Researcher: The target is leptin from the harbour seal, Phoca vitulina, a hormone that regulates appetite. The site is a mostly helical surface with an adjoining loop, and the binder is an antibody Fv, numbered sequentially along each chain.

Target sequence: VPIQRVQDDTKTLIKTIITRINDISPPQGVCSRPRVAGLDFIPRVQSVRTLSGMDQILATYQQILTSLQSRSVVQIANDLANLRALLRLLASAKSCPVPRARGSDTIKGLGNVLRASVHSAEVVALSRLKAALQDMLRQLDRNPGC

Starting binder: VH: QVQLQESGPGLVKPSETLSLTCTVSGFSVSDLFIHWVRQAPGKGLEWLGVIINQGNAYYNTPFTSRLTISVDTSKNQFSLKLSSVTAADTAVYYCARNSVSEGGHWGQGTLVTVSS VL: EIVLTQSPDFQSVTPKEKVTITCRASQSISHFLHWYQQKPDQSPKLLIKHASTLMSGIPSRFSGSGSGTDFTLTINSLEAEDAATYYCQQDYLPPWTFGQGTKLEIK

The two are predicted to dock like this:
């Protein structure tokens, strides 16, 4: 598969996920500053310059969303798995080292989802995921490293 | 390249449990969301559920009491069990990877007939 | 649950003619509506994703349009191999639902 088609498909899927997030969490100033009590397990946004870093962030969000057991995020979690597959194809096309199998990182605080409001965790996770995806769109145009 | 192949018994007696497997090649099953869909003869497509990650599944509402979807990573297989079957459960059963961006892949399907 | 209603259920069509199939959703699903083709004894095949994006390898005589609740699949200049059953499907919210199908036959 040509690398340019894989990159175009990757960016299209990112945009699709952002659209789904917007449909679930309409733009609001409801919480311009996310509550942090009990939600530290949700990664804060930072710029990611490598394909492996993008995959790691997406793996974390995939795990968070599936743990919420919320009907509204099921397809987003499915799309994240597909996005990670496209990133692996991109990495392979760049002759990147094979990423290590994950299985070691249990996300601390996942139990807190049951104690915290699922709605609050969902809102924060989707907001931060959207920001991460927007950054990944920018980084994909800059030919990210492995 | 991902390939999906359903297998199962073909014939199941009423009130018993229908058991199917979906064998995946080309990927580790820990990285896939696999959907199950069925189609009664001459009828349309009916979504049954999806396995979201190892051990977690989301089921279509009518099936929540009878349906179990699981994964066995040592065998690279997904499984479906539907208990207390009736003639209404006669159908072709598909496993599918819902990857719209990658063109989607469905298994070939396996017919299960529920008959005395 | 989001109900998808297709029209027509069945159509017999002359080759080279234009065919239009509609799908109506019971609530807005944005553009998250997909079209599948299914030939006898085969698995469904994805033709169009997200209402209007033609999948790679699908002939350009197929097109899709719509958003919200009303969607259309169009086949310009029908060919004999297009005889099949067509399904719309939504992945906006679970459960993922299908339309009841539209069977096309060639006269």
């Amino acid at each position: 598969v040509p690398i340019q088609r894989v990159q175009d498909d990757t960016k299209t899927l990112i945009k699709t996920i952002i659209t789904r997030i917007n449909d679930i969490s309409p733009p609001q100033g409801v919480c311009s500053r996310p509550r942090v009590a009990g939600l530290d397990f949700i990664p804060r946004v930072q710029s990611v310059r490598t394909l492996s870093g993008m995959d790691q962030i997406l793996a974390t969000y995939q795990q968070i969303l599936t743990s919420l057991q919320s009907r509204s995020v099921v397809q987003i979690a499915n799309d994240l798995a597909n996005l990670r597959a496209l990133l692996r194809l991109l990495a392979s096309a760049k002759s990147c080292p094979v990423p290590r199998a994950r299985g070691s990182d249990t996300i601390k605080g996942l139990g807190n989802v049951l104690r915290a409001s699922v709605h609050s965790a969902e809102v924060v996770a989707l907001s931060r995921l959207k920001a991460a995806l927007q950054d990944m769109l920018r980084q994909l145009d800059r030919n990210p490293g492995c | 390249q991902v390939q999906l192949q359903e297998s199962g018994p073909g014939l199941v007696k009423p009130s018993e449990t229908l058991s199917l497997t979906c064998t995946v090649s080309g990927f580790s099953v820990s990285d896939l969301f696999i959907h199950w869909v069925r189609q009664a003869p001459g009828k349309g497509l009916e979504w049954l559920g999806v396995i979201i990650n190892q051990g977690n599944a989301y089921y279509n509402t009518p099936f929540t009491s009878r349906l179990t979807i699981s994964v066995d990573t040592s065998k690279n297989q997904f499984s479906l069990k539907l208990s207390s079957v009736t003639a209404a459960d006669t159908a072709v059963y598909y496993c599918a990877r819902n990857s719209v961006s990658e063109g989607g892949h469905w298994g070939q399907g396996t017919l299960v007939t529920v008959s005395s | 649950e989001i109900v998808l209603t297709q029209s027509p259920d069945f159509q017999s069509v002359t080759p080279k003619e234009k065919v239009t199939i509609t799908c109506r959703a019971s609530q807005s699903i944005s553009h998250f509506l997909h079209w599948y083709q299914q030939k006898p004894d085969q698995s469904p095949k994805l033709l169009i994703k997200h209402a209007s994006t033609l999948m790679s390898g699908i002939p350009s005589r197929f097109s899709g349009s719509g958003s919200g609740t009303d969607f259309t699949l169009t086949i310009n200049s029908l060919e004999a191999e297009d005889a099949a059953t067509y399904y719309c499907q939504q992945d906006y919210l679970p459960p993922w639902t299908f339309g009841q199908g539209t069977k096309l036959e060639i006269k």

How do they meet?

Modeller: All the structures and binding effects here are computed, and none is measured. I label binder residues heavy or light; unlabelled ones are leptin's. Heavy F33 rests against A77, N78 and A81, and heavy D31 forms a salt bridge with R88. Light D91 pairs with R20, and its neighbours in CDR-L3 cover D23, R71, V74 and Q75. Each design is compared with the reference, the best so far.

Researcher: What happens with heavy D31->W/N53->Y/Y58->H, across CDR-H1 and CDR-H2?

Modeller: Predicted binding is weaker, so the start remains the reference. Heavy W31 spreads over R84, A85 and R88 but gives up the salt bridge. Heavy Y53 trades a hydrogen bond to T66 for contacts with Q62 and Q63, and heavy H58 loses R71. The added surface may not repay these losses, though no substitution is isolated.

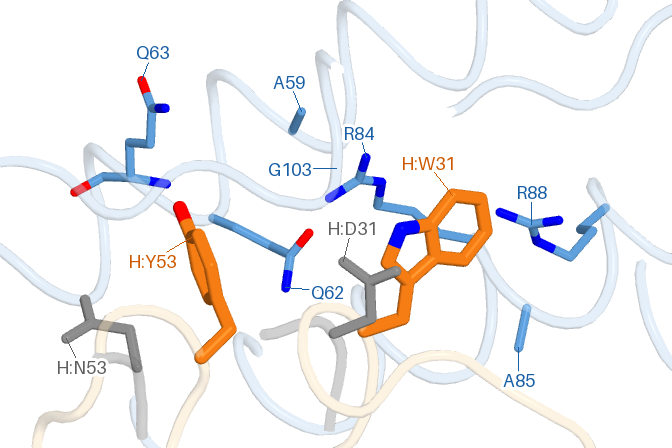
Heavy D31->W/N53->Y near Q62, Q63, R84 and R88, with old side chains gray, new ones orange and leptin residues blue. Each close-up shows one of several predicted models, with close polar atoms joined by dashes; the description keeps to bonds found in a majority of the models.

Researcher: And heavy F33->V, in CDR-H1?

Modeller: It is predicted to bind far worse. The phenylalanine ring lies across A77, N78 and A81, whereas the valine design cannot be placed reliably. I infer that a short, branched side chain cannot cover this stretch of helix.

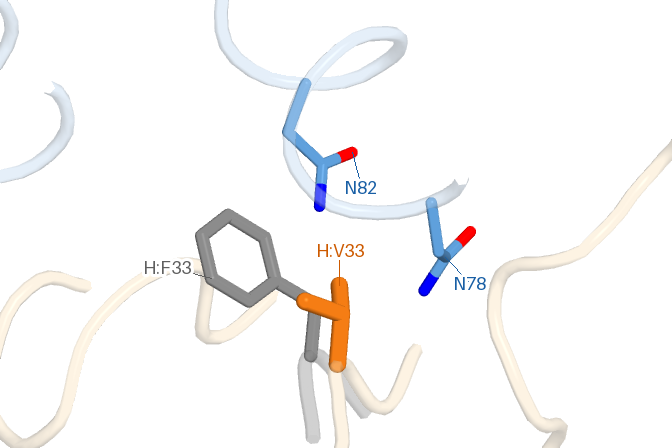
Heavy F33->V near N78 and N82, with the old binder laid onto the new pose.

Researcher: What does light Y92->R do in CDR-L3?

Modeller: It is expected to enhance affinity, and this design becomes the reference. Tyrosine only leans against D23. Arginine keeps that contact and adds a salt bridge, so pairing a positive charge with this acidic residue is the likely benefit.

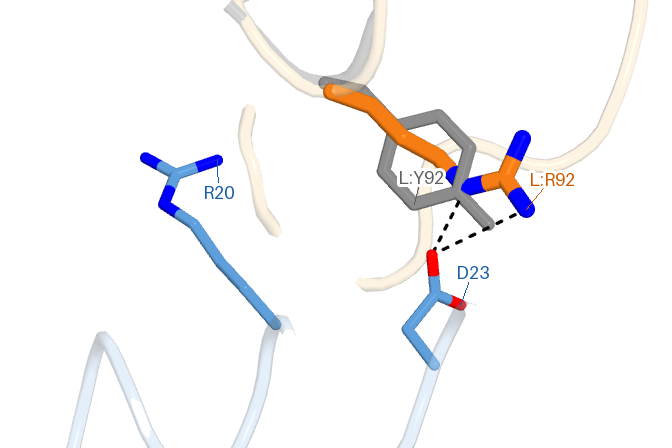
Light Y92->R beside R20 and D23.

Researcher: How about light P94->A/W96->Y, in the same loop?

Modeller: Predicted binding is stronger, and both carry forward. Light A94 retains the contacts with R71 and V74 and adds a hydrogen bond between its backbone and that of R71; alanine has the amide hydrogen that proline lacks. Light Y96 preserves tryptophan's contacts with V74 and Q75 while also bonding to the Q75 backbone. Either substitution could contribute.

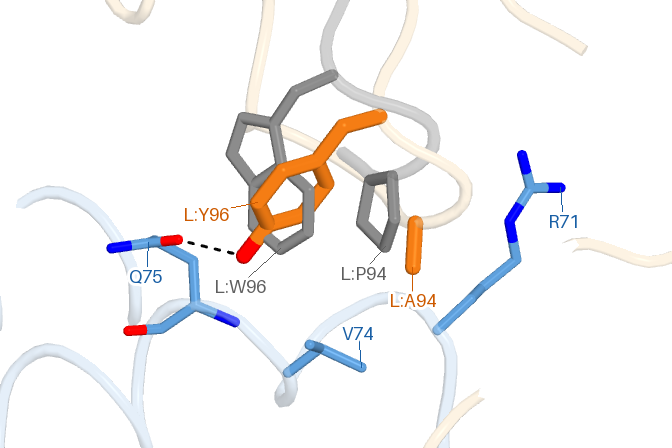
Light P94->A/W96->Y with R71, V74 and Q75.

Researcher: What comes of heavy S28->L, in CDR-H1, with light A94->L?

Modeller: The pair is expected to reduce affinity and is dropped. Heavy S28 has no steady contact, and leucine there only grazes A101. Light L94 still touches V74 but loses its packing against R71 and the backbone-to-backbone bond. A larger side chain may hold the two loops apart.

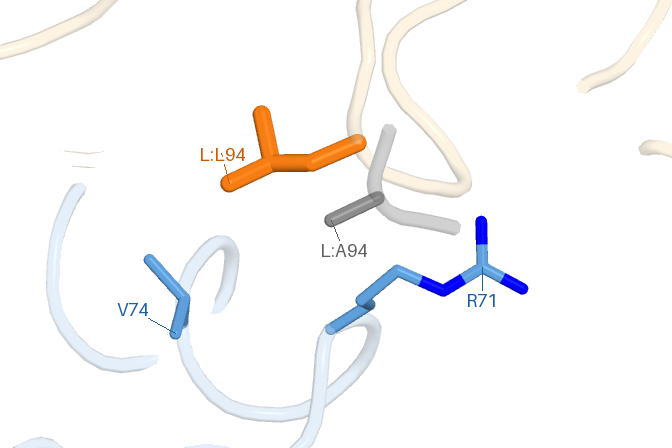
Light A94->L beside R71 and V74.

Researcher: And heavy Y58->N alone?

Modeller: Predicted binding is about the same, so the reference stays. Tyrosine lies against Q69, R71 and V74, while asparagine just brushes V74. Those ring contacts seem dispensable, or are offset elsewhere, perhaps by a new salt bridge from heavy D31 to R84.

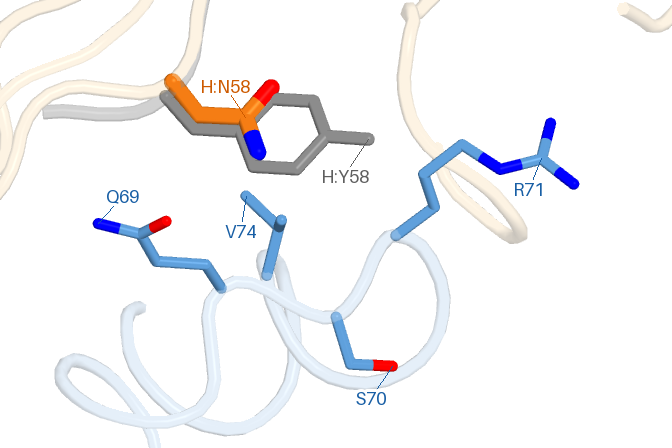
Heavy Y58->N near Q69, R71 and V74.

Researcher: What about heavy Y58->Q/N98->L with light A94->L?

Modeller: This design is predicted to bind far worse. In the reference, heavy N98 in CDR-H3 sits close to Q75, N78 and N82, while heavy Y58 and light A94 meet R71 and V74. The new design has no dependable pose, so its contacts cannot tell us which substitution matters.

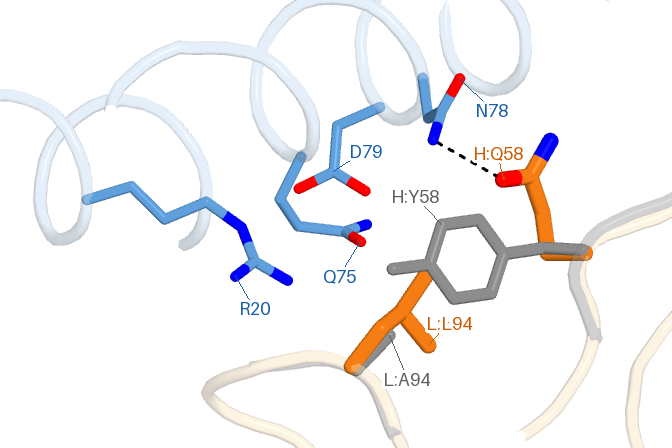
Heavy Y58->Q and light A94->L, with R20, Q75, N78 and D79 drawn and the old binder laid onto the new pose.

Researcher: How does heavy D31->Y/Y58->F/V100->Y fare?

Modeller: Expected affinity is essentially unchanged, and none is kept. Heavy Y31 replaces the R88 salt bridge with a hydrogen bond and packing against R84 and R88. Heavy F58 holds R71 and V74 but loses Q69. In CDR-H3, heavy Y100 bonds to Q75, where valine has no steady partner. Gains and losses may cancel.

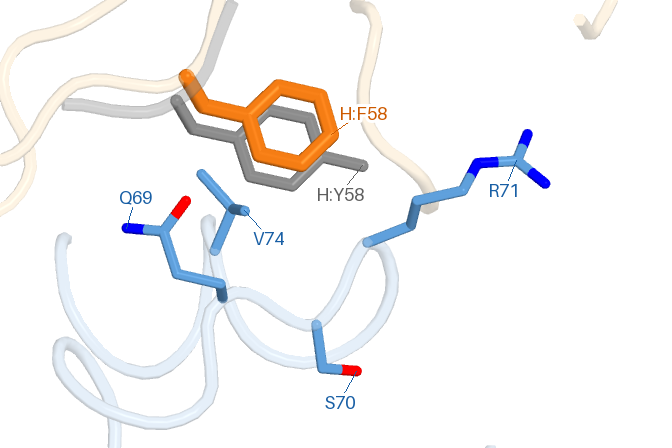
Heavy Y58->F alongside Q69, R71 and V74.

Researcher: And heavy L32->F/Y58->N with light Y96->R?

Modeller: Predicted binding is slightly stronger, and all three enter the reference. In CDR-H1, heavy F32 reaches A85, where leucine makes no lasting contact. Heavy N58 again only skims V74. Light R96 keeps a hydrogen bond to Q75 but loses the ring's packing and its bond to the backbone. Covering the small, nonpolar A85 plausibly helps, but that substitution is not isolated.

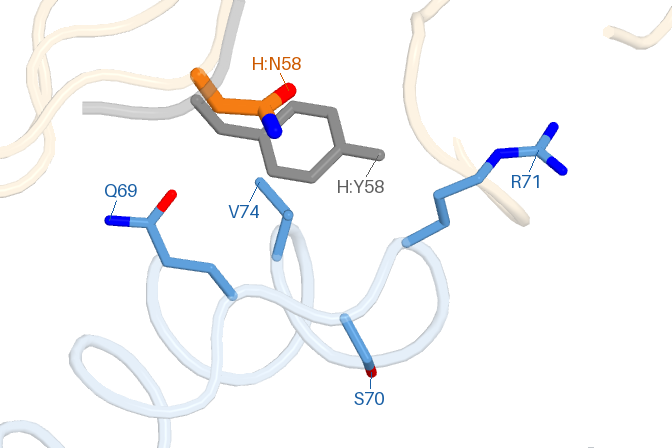
Heavy Y58->N with Q69, S70, R71 and V74.

Researcher: What is the effect of heavy D31->Q/V100->T?

Modeller: It is expected to reduce affinity. Heavy Q31 still lies against R88 but has no charge for the salt bridge, and heavy position 100 makes only glancing contacts either way. The lost charge pair may matter here, with glutamine lacking the broader packing that tyrosine offers in the earlier, neutral combination.

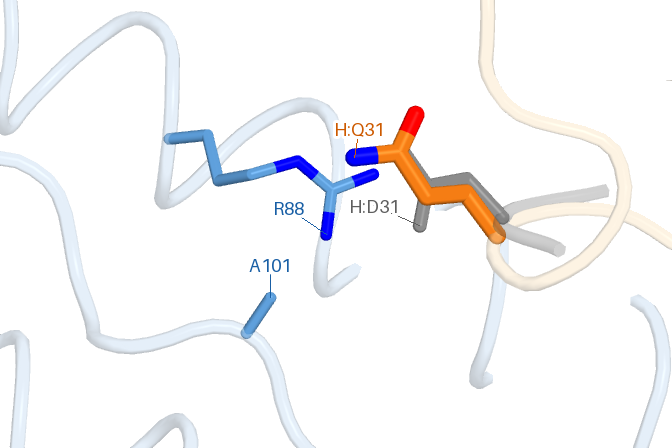
Heavy D31->Q near R88 and A101.

Researcher: What about light A94->W on its own?

Modeller: The design is predicted to bind worse. Tryptophan keeps the backbone-to-backbone bond with R71 and adds contacts with Q75, but loses the packing and another hydrogen bond at R71. This suggests that a close fit against leptin's loop is worth more than extra bulk.

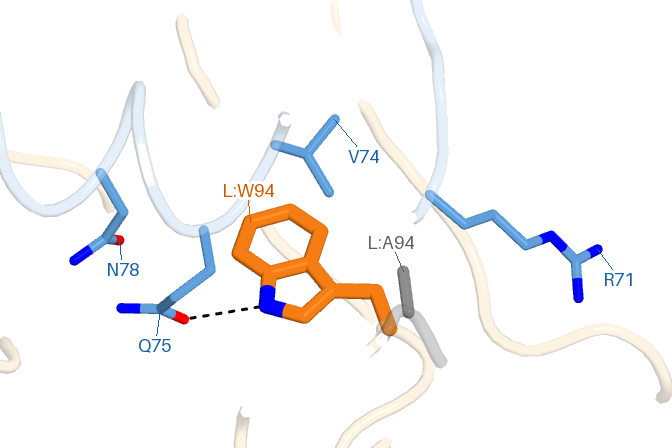
Light A94->W among R71, V74, Q75 and N78.

Researcher: And heavy N58->Y/N98->M with light R92->Y?

Modeller: Predicted binding is weaker. Heavy Y58 settles against V74, and heavy M98 keeps the backbone bond to N82 while adding one to N78. Light Y92 touches D23 without the salt bridge. That loss fits the earlier single substitution at light 92, though the methionine may also carry a cost.

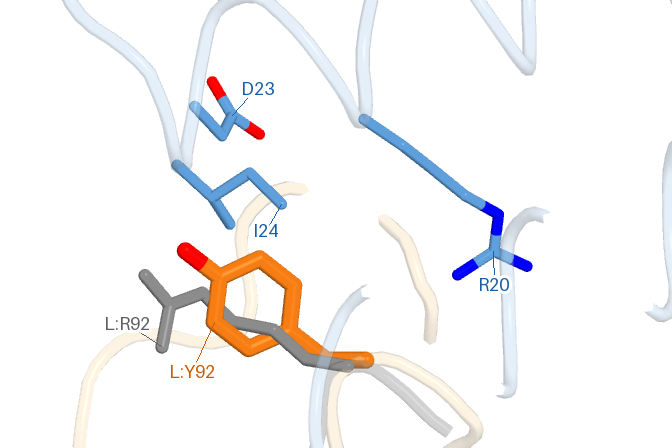
Light R92->Y beside R20, D23 and I24.

Researcher: What does heavy N98->L/S99->D do in CDR-H3?

Modeller: It is expected to reduce affinity. Heavy L98 loses the backbone bond to N82 and only grazes N78. Heavy D99, like the serine, hardly reaches N82, so its charge gains no partner on leptin. Either substitution could be responsible.

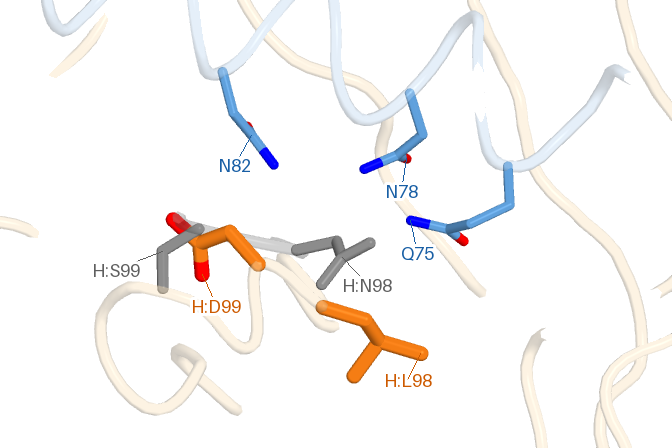
Heavy N98->L/S99->D near Q75, N78 and N82.

Researcher: Suppose heavy N98->L comes with light A94->I instead?

Modeller: That too is predicted to bind worse. Heavy L98 now bonds through its backbone to both N78 and N82, but light I94 loses the backbone-to-backbone link with R71. The pose shifts, and heavy D31 parts from R88. A poor local fit may therefore disturb distant contacts.

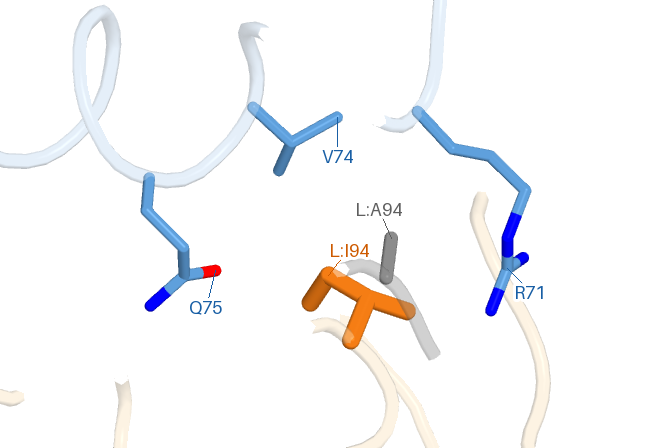
Light A94->I with R71, V74 and Q75.

Researcher: How about heavy E102->Q, in CDR-H3?

Modeller: Predicted binding hardly changes, and the reference stands. The glutamate has no steady contact in the reference, and glutamine only brushes D9 and L86. The charge here appears to matter little.

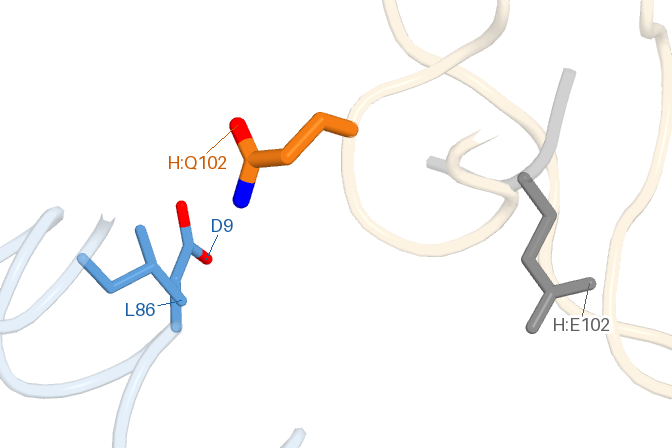
Heavy E102->Q near D9 and L86, with the old binder laid onto the new pose.

Researcher: And heavy N53->H with light D91->F?

Modeller: Predicted binding is far weaker, and no reliable pose emerges. In the reference, heavy N53 scarcely meets T66, whereas light D91 holds R20 by a salt bridge and a backbone hydrogen bond and also rests on Q75. Removing that acid is the likelier cause, although the pair cannot prove it.

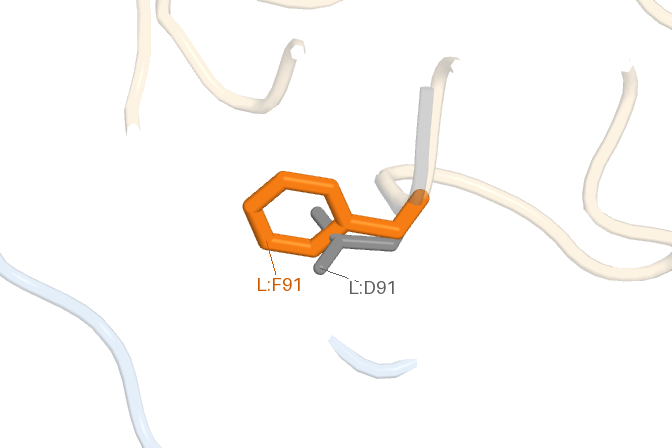
Light D91->F, with the old binder laid onto the new pose and no leptin residue close enough to draw.

Researcher: What happens with heavy N98->F alone?

Modeller: It is expected to reduce affinity. The backbone bond to N82 survives and one to N78 appears, but light D91 loses its packing on Q75, as light A94 does on V74. I infer that a bulky nonpolar group suits this polar patch poorly and unsettles CDR-L3.

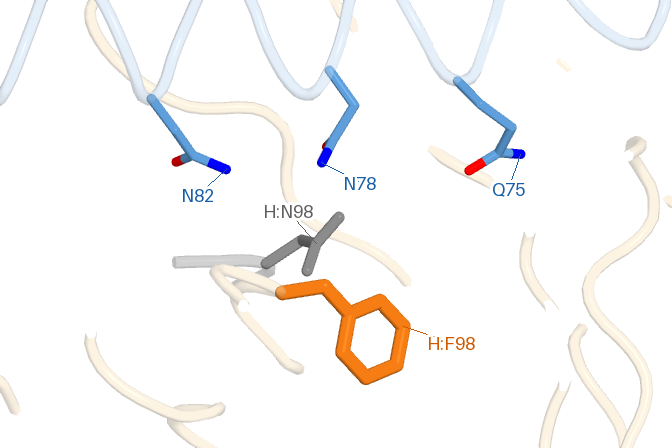
Heavy N98->F beside Q75, N78 and N82.

Researcher: What about heavy A57->T, in CDR-H2, with light A94->I?

Modeller: This design is predicted to bind far worse. Heavy position 57 only skims Q69 before and after. Light I94 again loses the backbone-to-backbone bond with R71, and the salt bridge from heavy D31 to R88 disappears. Branching close to the backbone may hinder light 94, but the contacts do not explain why this drop exceeds that of the other isoleucine design.

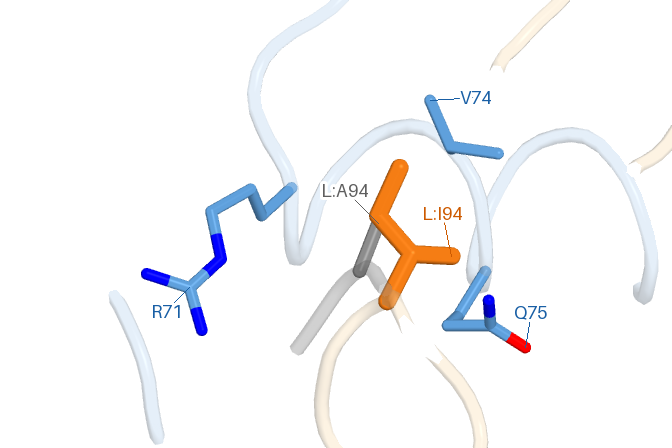
Light A94->I near R71, V74 and Q75.

Researcher: And heavy I52->Q/N58->Q/N98->L?

Modeller: Predicted binding is much weaker. In CDR-H2, heavy Q52 adds a hydrogen bond to the existing T66 contact, and heavy Q58 meets V74 more fully. However, heavy L98 loses the N82 bond, heavy H35 its bond to N78, and light D91 its packing on Q75. Gains near the edge apparently cannot offset disruption along this helix, though the three effects are not separable.

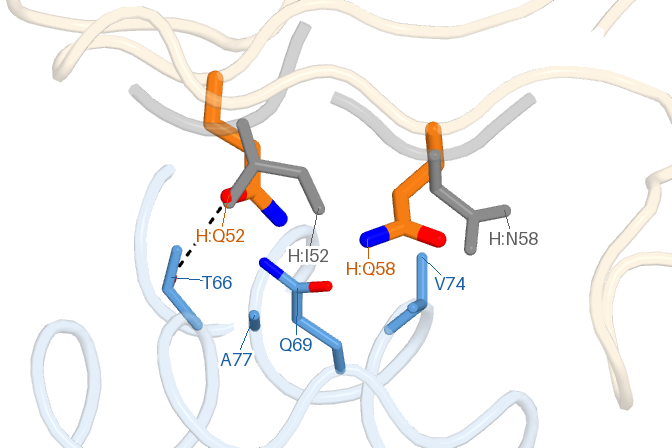
Heavy I52->Q/N58->Q with T66, Q69, V74 and A77.

Researcher: Which design is best overall?

Modeller: The one carrying heavy L32->F/Y58->N and light Y92->R/P94->A/W96->R. It is predicted to bind far better than the start, and its interface is modelled with confidence.

Final binder: VH: QVQLQESGPGLVKPSETLSLTCTVSGFSVSDFFIHWVRQAPGKGLEWLGVIINQGNANYNTPFTSRLTISVDTSKNQFSLKLSSVTAADTAVYYCARNSVSEGGHWGQGTLVTVSS VL: EIVLTQSPDFQSVTPKEKVTITCRASQSISHFLHWYQQKPDQSPKLLIKHASTLMSGIPSRFSGSGSGTDFTLTINSLEAEDAATYYCQQDRLAPRTFGQGTKLEIK

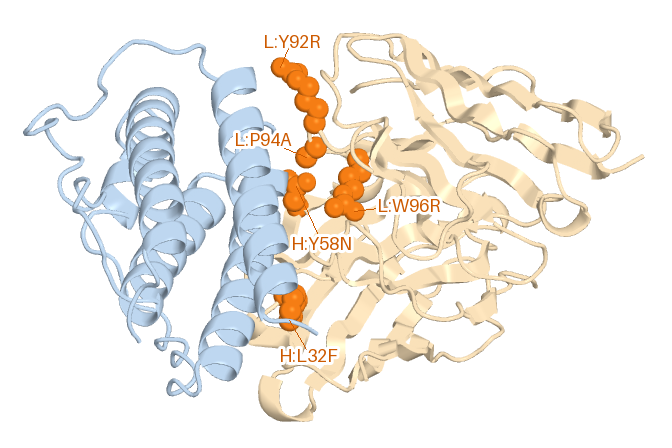
The whole final complex, with leptin pale blue, the binder pale orange and side chains that differ from the start as orange spheres.

Researcher: So what does this target want from a binder?

Modeller: The predictions favor complementary charges: an acid at light 91 for R20, arginine at light 92 for D23 and, less strictly, an acid at heavy 31 for R88. They favor an aromatic ring at heavy 33 over A77, N78 and A81, and perhaps another at heavy 32 over A85. Light 94 does best as a small residue whose backbone can pair with R71, light 96 as a hydrogen-bond donor to Q75, and heavy 98 as a compact, polar asparagine beside N82. Heavy 58 and heavy 102 tolerate some change.

They argue against shrinking heavy F33, enlarging light A94, putting bulky hydrophobic residues at heavy 98, or giving up the light chain's salt bridges.